Design review: a minibinder against ribosomal protein uS11

The starting design is a 79-residue minibinder with two helices, and modelling finds no settled place for it on its target, small ribosomal subunit protein uS11 from Mycoplasmatota. All structures and binding effects here are computed, not measured.

Target sequence: MAKKKKINVSSGIIHVSCSPNNTIVSASDPGGNVLCWASSGTMGFKGSRKKTPYSAGIAADKVAKTVKEMGMATVKLFVKGTGRGKDTAIRSFANAGLSITEINEKTPIPHNGCKPPKRPR

Starting binder sequence: SMIEELRAAIRYNKRMLKSKEDAVAEDRRELAASTSGYERASLIEDIETLLEIMAKVRRQIRELQEDLAEEIIEEAHHH

The predicted pose of the binder on its target:
């Protein structure tokens, strides 16, 4: 700590990767150091339960609580993926009392070219 | 002490790395069992995301280990 300048943890960056199969949430400081992470799987959800908005919210809430304990107050959110839990994950950060200064959404580049989306109900 | 703080930080980062390694292993098992092209593509994307995070955590561990080595040398010069 005293030998190395501490990076400010009062603001940070949160990445949410919400694929159809899983939600992976990580929090970093502004210097890019990973502070914590969680996923639907690490919260104990398995199989189809990993794909739900509820499980995404639980993973996001775990990360939000952890970074608040570290003193984080403001965050930039970077969200990607086509999974169902993006809005729930974003809401969890707001409900935990983190001030969201920016939300960036990225669409993944398809590896096999472009295809029309198909959405069974 | 600074040495103990650095050791604790290294242990924390190693636990994070292990957790991600376990998540990758689980996704690879699911990938091996999957026959759906859509599900397989999703699992591969998840694995790539985890590997990117793991690379950052490995760099963090290396930097902490360098700091620890410096602190140990400094303490030896004081004694």
């Amino acid at each position: 700590m005293a030998k190395k300048k501490k990076i400010n943890v009062s603001s940070g960056i949160i990445h949410v990767s919400c694929s159809p199969n899983n939600t992976i949430v990580s929090a970093s400081d502004p210097g890019g150091n990973v502070l914590c992470w969680a996923s639907s799987g690490t919260m104990g959800f398995k199989g189809s339960r990993k794909k739900t908005p509820y499980s995404a919210g639980i993973a996001a809430d775990k990360v939000a609580k952890t970074v608040k304990e570290m003193g984080m107050a403001t965050v930039k959110l970077f969200v990607k993926g086509t999974g169902r839990g993006k809005d729930t994950a974003i809401r969890s950060f707001a409900n935990a009392g983190l001030s969201i200064t920016e939300i960036n959404e990225k669409t993944p580049i398809p590896h096999n070219g472009c295809k029309p989306p198909k959405r069974p109900r | 002490s600074m040495i103990e703080e650095l050791r604790a930080a290294i242990r924390y980062n190693k636990r994070m790395l292990k957790s991600k390694e376990d998540a990758v292993a689980e996704d690879r098992r699911e990938l091996a069992a999957s026959t759906s092209g859509y599900e397989r593509a999703s699992l591969i994307e998840d694995i790539e995301t985890l590997l990117e995070i793991m690379a950052k955590v490995r760099r963090q561990i290396r930097e902490l280990q360098e700091d620890l080595a410096e602190e140990i040398i400094e303490e030896a010069h004081h004694h």

Step 1. Changing Thr49 to Arg, in the binder's second helix, leaves the predicted hold on the target looser. A short side chain becomes long and positively charged, which may be unwelcome on a lysine-rich target. Neither version docks reliably, so that is a guess, and the start remains the working design.

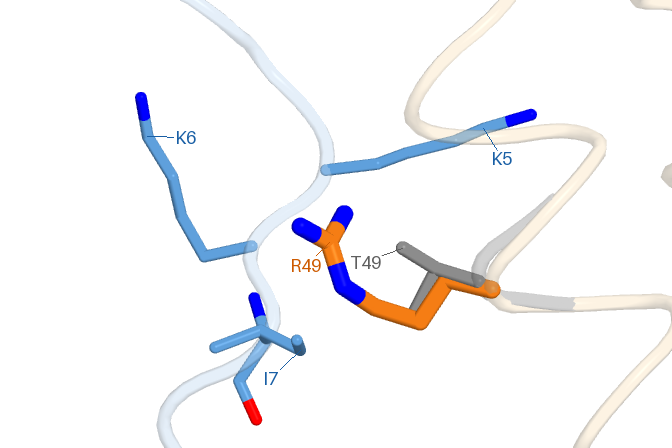
Thr49 to Arg near target Lys5, Lys6 and Ile7, with the old binder laid onto the new pose, the old side chain gray, the new one orange and target residues blue. In every panel, a dashed line is a polar contact in that particular model; the text goes by what most predictions agree on, which may be fewer bonds.

Step 2. With Gln60 to Leu, further along that helix, the variant is predicted to bind less strongly than the working design. Leucine gives up an amide that can form hydrogen bonds, though no dependable contacts show whether this matters. Gln60 stays.

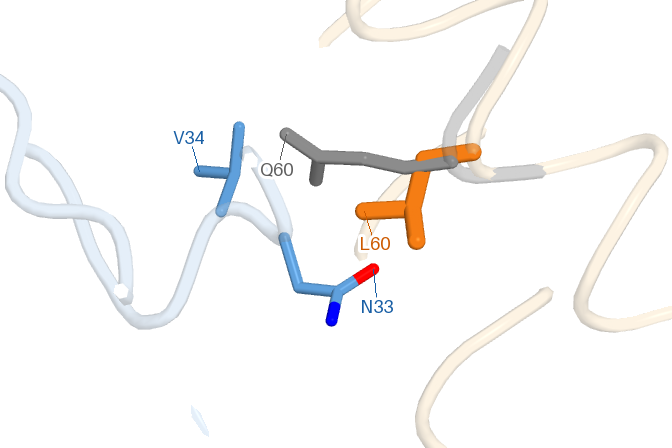
Gln60 to Leu beside target Asn33 and Val34, with the old binder overlaid on the new pose.

Step 3. I'd call Leu50 to Glu with Glu71 to Asp, both in the second helix, a predicted loser for binding. One trades a hydrophobic side chain for a charge, and the other shortens an acid. The binder's placement is still uncertain, and their effects cannot be separated.

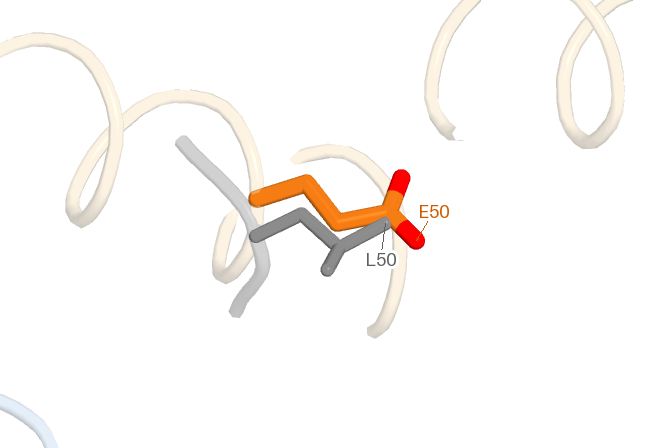
Leu50 to Glu, old binder on the new pose, with no target residue near enough to draw.

Step 4. Together, Glu30 to Trp in the first helix and Ser42 to Trp in the second destabilize the modelled complex. Two large aromatic rings replace polar groups without giving the binder a definite site. Neither is kept.

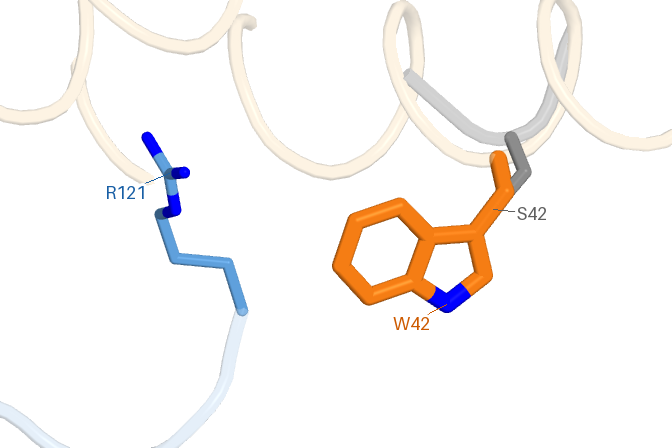
Ser42 to Trp near target Arg121, with the old binder overlaid on the new pose.

Step 5. Asp46 to His, in the second helix, loosens the predicted hold. Losing a negative charge could be costly against a basic target, but there is no trustworthy interface on which to check this.

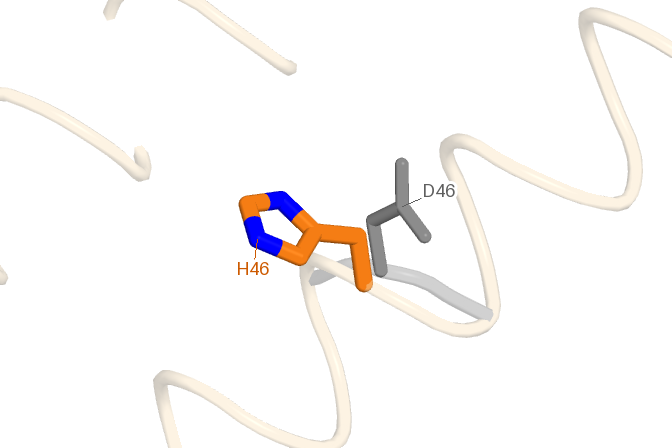
Asp46 to His, old binder on the new pose, with no target residue within drawing range.

Step 6. The variant combining Asp46 to Trp and Thr49 to Gln, a helical turn apart, is expected to bind more weakly. Both side chains grow and the acid is again lost. With the docking unresolved, neither can be singled out.

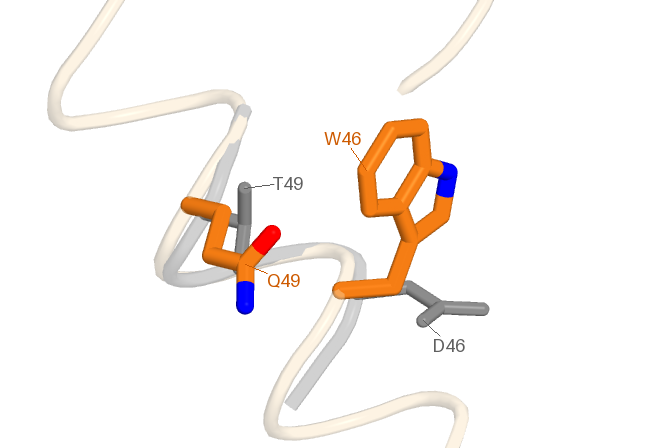
Asp46 to Trp and Thr49 to Gln, old binder on the new pose, with no target residue close by.

Step 7. I'd count Glu5 to Leu in the first helix, paired with Glu66 to Arg in the second, as a predicted loss. The pair makes the binder more positive, perhaps a poor match for this target, although no reliable contacts support that reading.

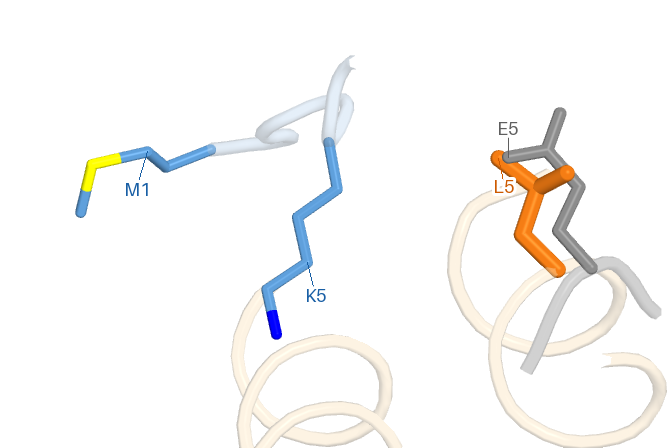
Glu5 to Leu near target Met1 and Lys5.

Step 8. The computed outcome of Ser42 to Met is a less stable complex. A small hydroxyl-bearing residue in the second helix becomes long and nonpolar, and the binder still finds no clear seat. Ser42 stays.

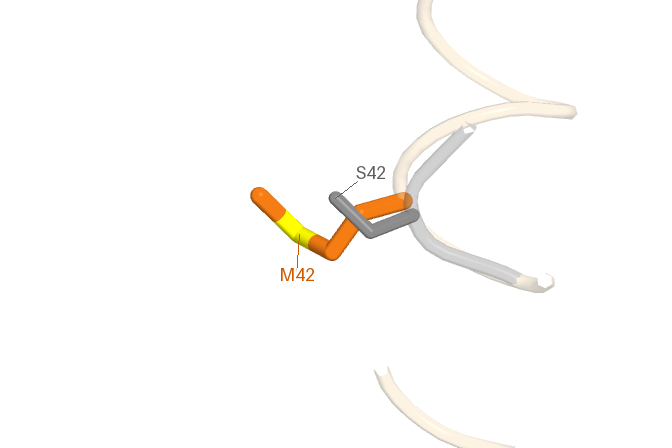
Ser42 to Met, old binder on the new pose, with no target residue near enough to show.

Step 9. Tyr38 to Ser with Glu48 to Ser, both in the second helix, leaves the modelled grip looser. An aromatic ring and a charge go at once, and the uncertain placement cannot tell us which is missed.

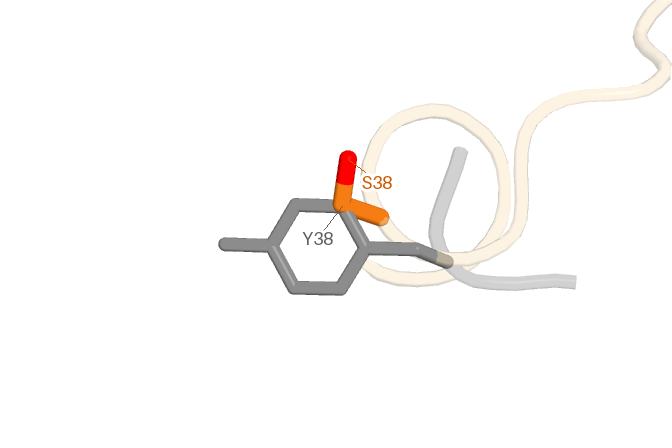
Tyr38 to Ser, old binder on the new pose, with no target residue in range.

Step 10. When the binder's Ser19 changes to Phe, in the first helix, predicted binding is weaker. The added ring yields no dependable docking, so contacts offer no explanation. The working design is still the start.

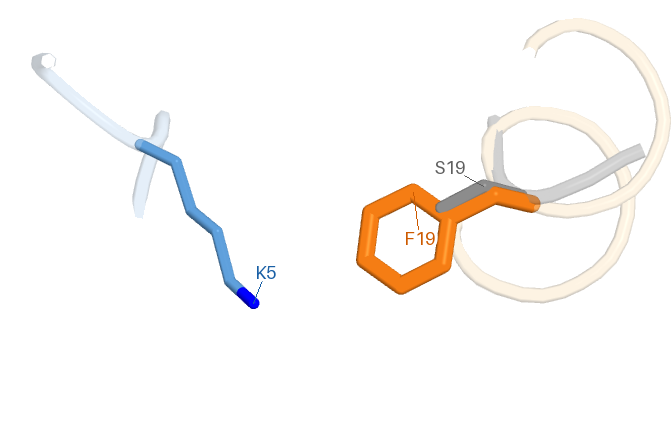
Binder Ser19 to Phe near target Lys5, with the old binder overlaid on the new pose.

Step 11. I'd call Ser42 to His a loser for predicted binding. Histidine can hydrogen-bond, yet it joins methionine and the paired tryptophan in doing worse at this second-helix position. Size may be the common problem, though the pose remains unsettled.

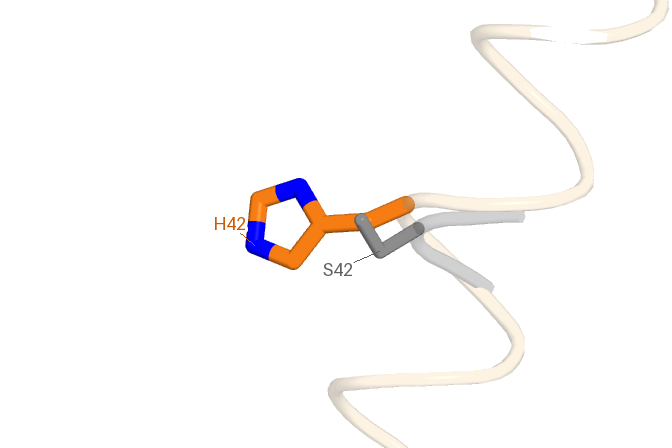
Ser42 to His, old binder on the new pose, with no target residue close enough to draw.

Step 12. Leu43 to His, in the second helix, stabilizes the modelled complex. Where the leucine version has no defined site, His43 rests against Asn21 in a target loop, and the binder now has a credible pose. A polar ring plausibly suits that asparagine better than a purely hydrocarbon side chain does. This variant becomes the working design.

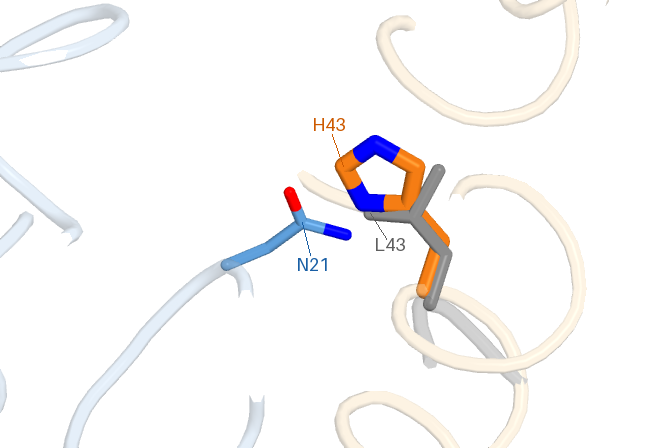
Leu43 to His beside target Asn21.

Step 13. Glu45 to Gln with Gln60 to Ser, both in the second helix, leaves the predicted hold far looser. In the working design, Glu45 only grazes the target's Ser19, whereas Gln60 lies against target Asn33 and Val34 and hydrogen-bonds to the Val34 backbone. The variant loses its reliable pose altogether. Serine is probably too short to reach that loop, which makes it the likelier culprit, but the pairing prevents proof. The pair is dropped.

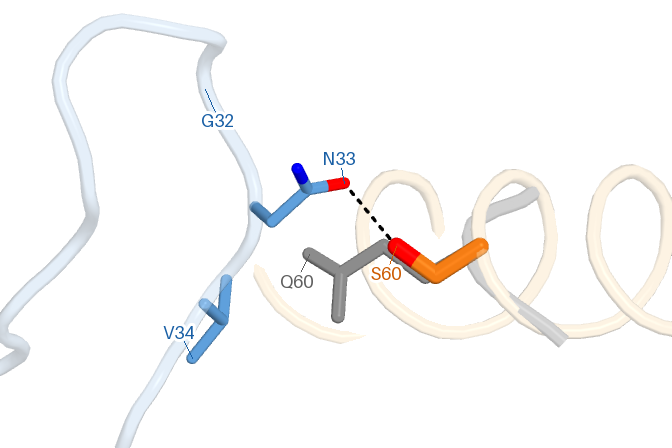
Gln60 to Ser beside target Gly32, Asn33 and Val34.

Step 14. The Ser42 to Leu variant is predicted to bind far less strongly than the working design. Ser42, in the second helix, nestles against target Pro20 and Asn21, hydrogen-bonding to the target's Ser19 and Asn21, including the Asn21 backbone. With leucine, the binder no longer docks convincingly. I infer that this spot needs a residue both small and polar, which fits the setbacks with Trp, Met and His as well. Ser42 stays.

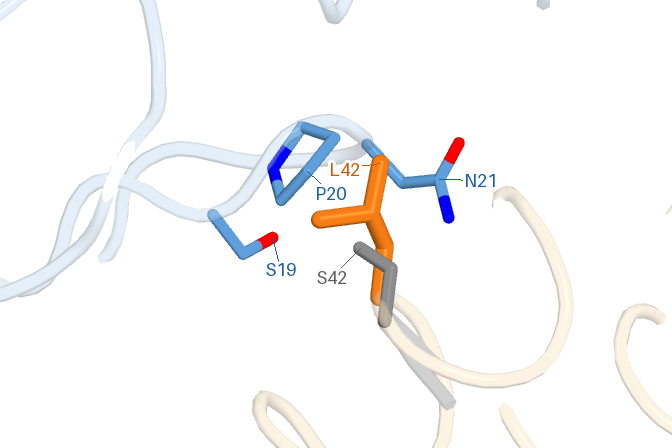
Ser42 to Leu beside target Ser19, Pro20 and Asn21, with the variant laid onto the earlier design's pose.

Step 15. I'd call Lys20 to Met in the first helix, together with Glu45 to Gln in the second, a predicted winner by a wide margin. Met20 lies against target Trp37 as the lysine does, but offers the ring an uncharged, hydrophobic partner. Gln45 lightly brushes target Ser17, Cys18, Ser19 and Gly81, where glutamate skims only Ser19. Binder His43 also gains a hydrogen bond to target Asn21. Removing charges from the interface may make it easier to bury, though neither change is tested alone. Gln45's presence here adds to the suspicion of Ser60 in step 13. Both changes enter the working design.

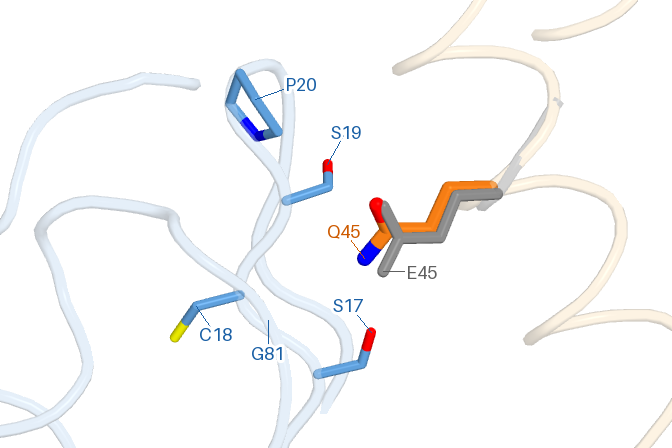
Glu45 to Gln beside target Ser17, Cys18, Ser19, Pro20 and Gly81.

Step 16. The outcome of Asp46 to Ala, in the second helix, is a destabilized complex in the model. Asp46 hydrogen-bonds to the target's Ser19 and sits against its Ile24, both on strands. Alanine loses the bond and only just reaches Ile24, and a new salt bridge from binder Glu26 to target Lys50 does not make up the difference. A compact acid seems to fit here, consistent with the earlier His and Trp variants. Asp46 is retained.

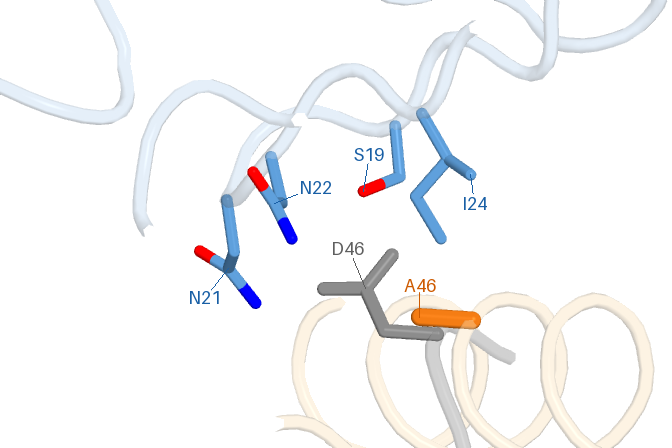
Asp46 to Ala among target Ser19, Asn21, Asn22 and Ile24.

Step 17. Tyr12 to Arg, in the first helix, leaves the predicted hold about as it was. Tyr12 hydrogen-bonds to the backbone of target Leu35, while arginine makes no lasting contact with the target. That bond therefore appears to contribute little. The change is not adopted.

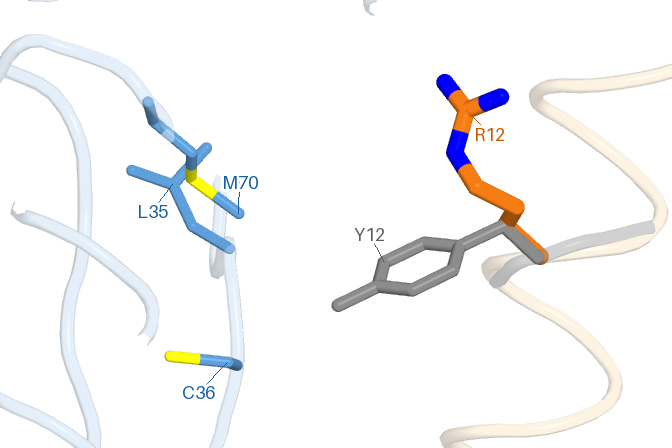
Tyr12 to Arg near target Leu35, Cys36 and Met70.

The best design is the one from step 15, carrying Lys20 to Met, Leu43 to His and Glu45 to Gln. It is predicted to bind far better than the start, through a confidently modelled interface.

Final binder sequence: SMIEELRAAIRYNKRMLKSMEDAVAEDRRELAASTSGYERASHIQDIETLLEIMAKVRRQIRELQEDLAEEIIEEAHHH

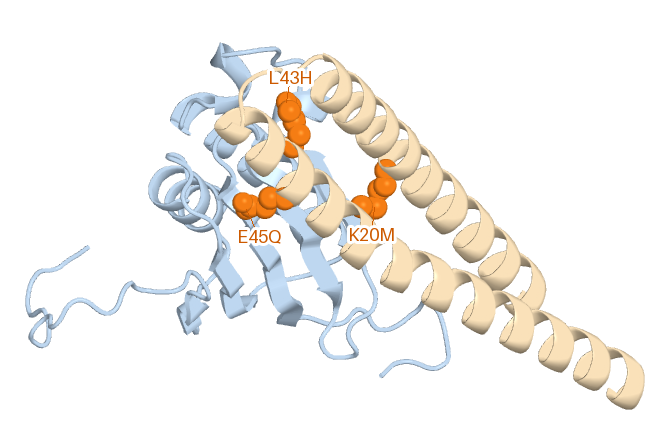
The final complex, target pale blue and binder pale orange, with side chains that differ from the start as orange spheres.

The predictions favor a close polar fit around the target's Ser19, Pro20 and Asn21. From the binder, that means a small hydrogen-bonding serine at 42, histidine at 43 and aspartate at 46. Binder Tyr38 covers target Pro20, and Glu39 adds hydrogen bonds to target Asn21. A neutral glutamine at binder position 45 is favored in combination with Met20.

Alongside this, the model favors mostly nonpolar cover for target Ile24, Val34 and Trp37. Binder Met16, Met20, Ala23 and Leu50 meet Trp37, whose hydrogen-bond partner is the binder's Ser19. Binder Thr49 and Leu50 meet Ile24, while Ile53, Lys56 and Val57 meet Val34, and the long amide of Gln60 reaches its backbone. Binder acids Glu30 and Glu39 pair with target Lys50 and Lys51, respectively. Most of these contacts are not tested individually.

The predictions argue against enlarging binder Ser42, giving up Asp46, or replacing Gln60 with a nonpolar or probably a shorter residue. They show little preference between tyrosine and arginine at binder position 12.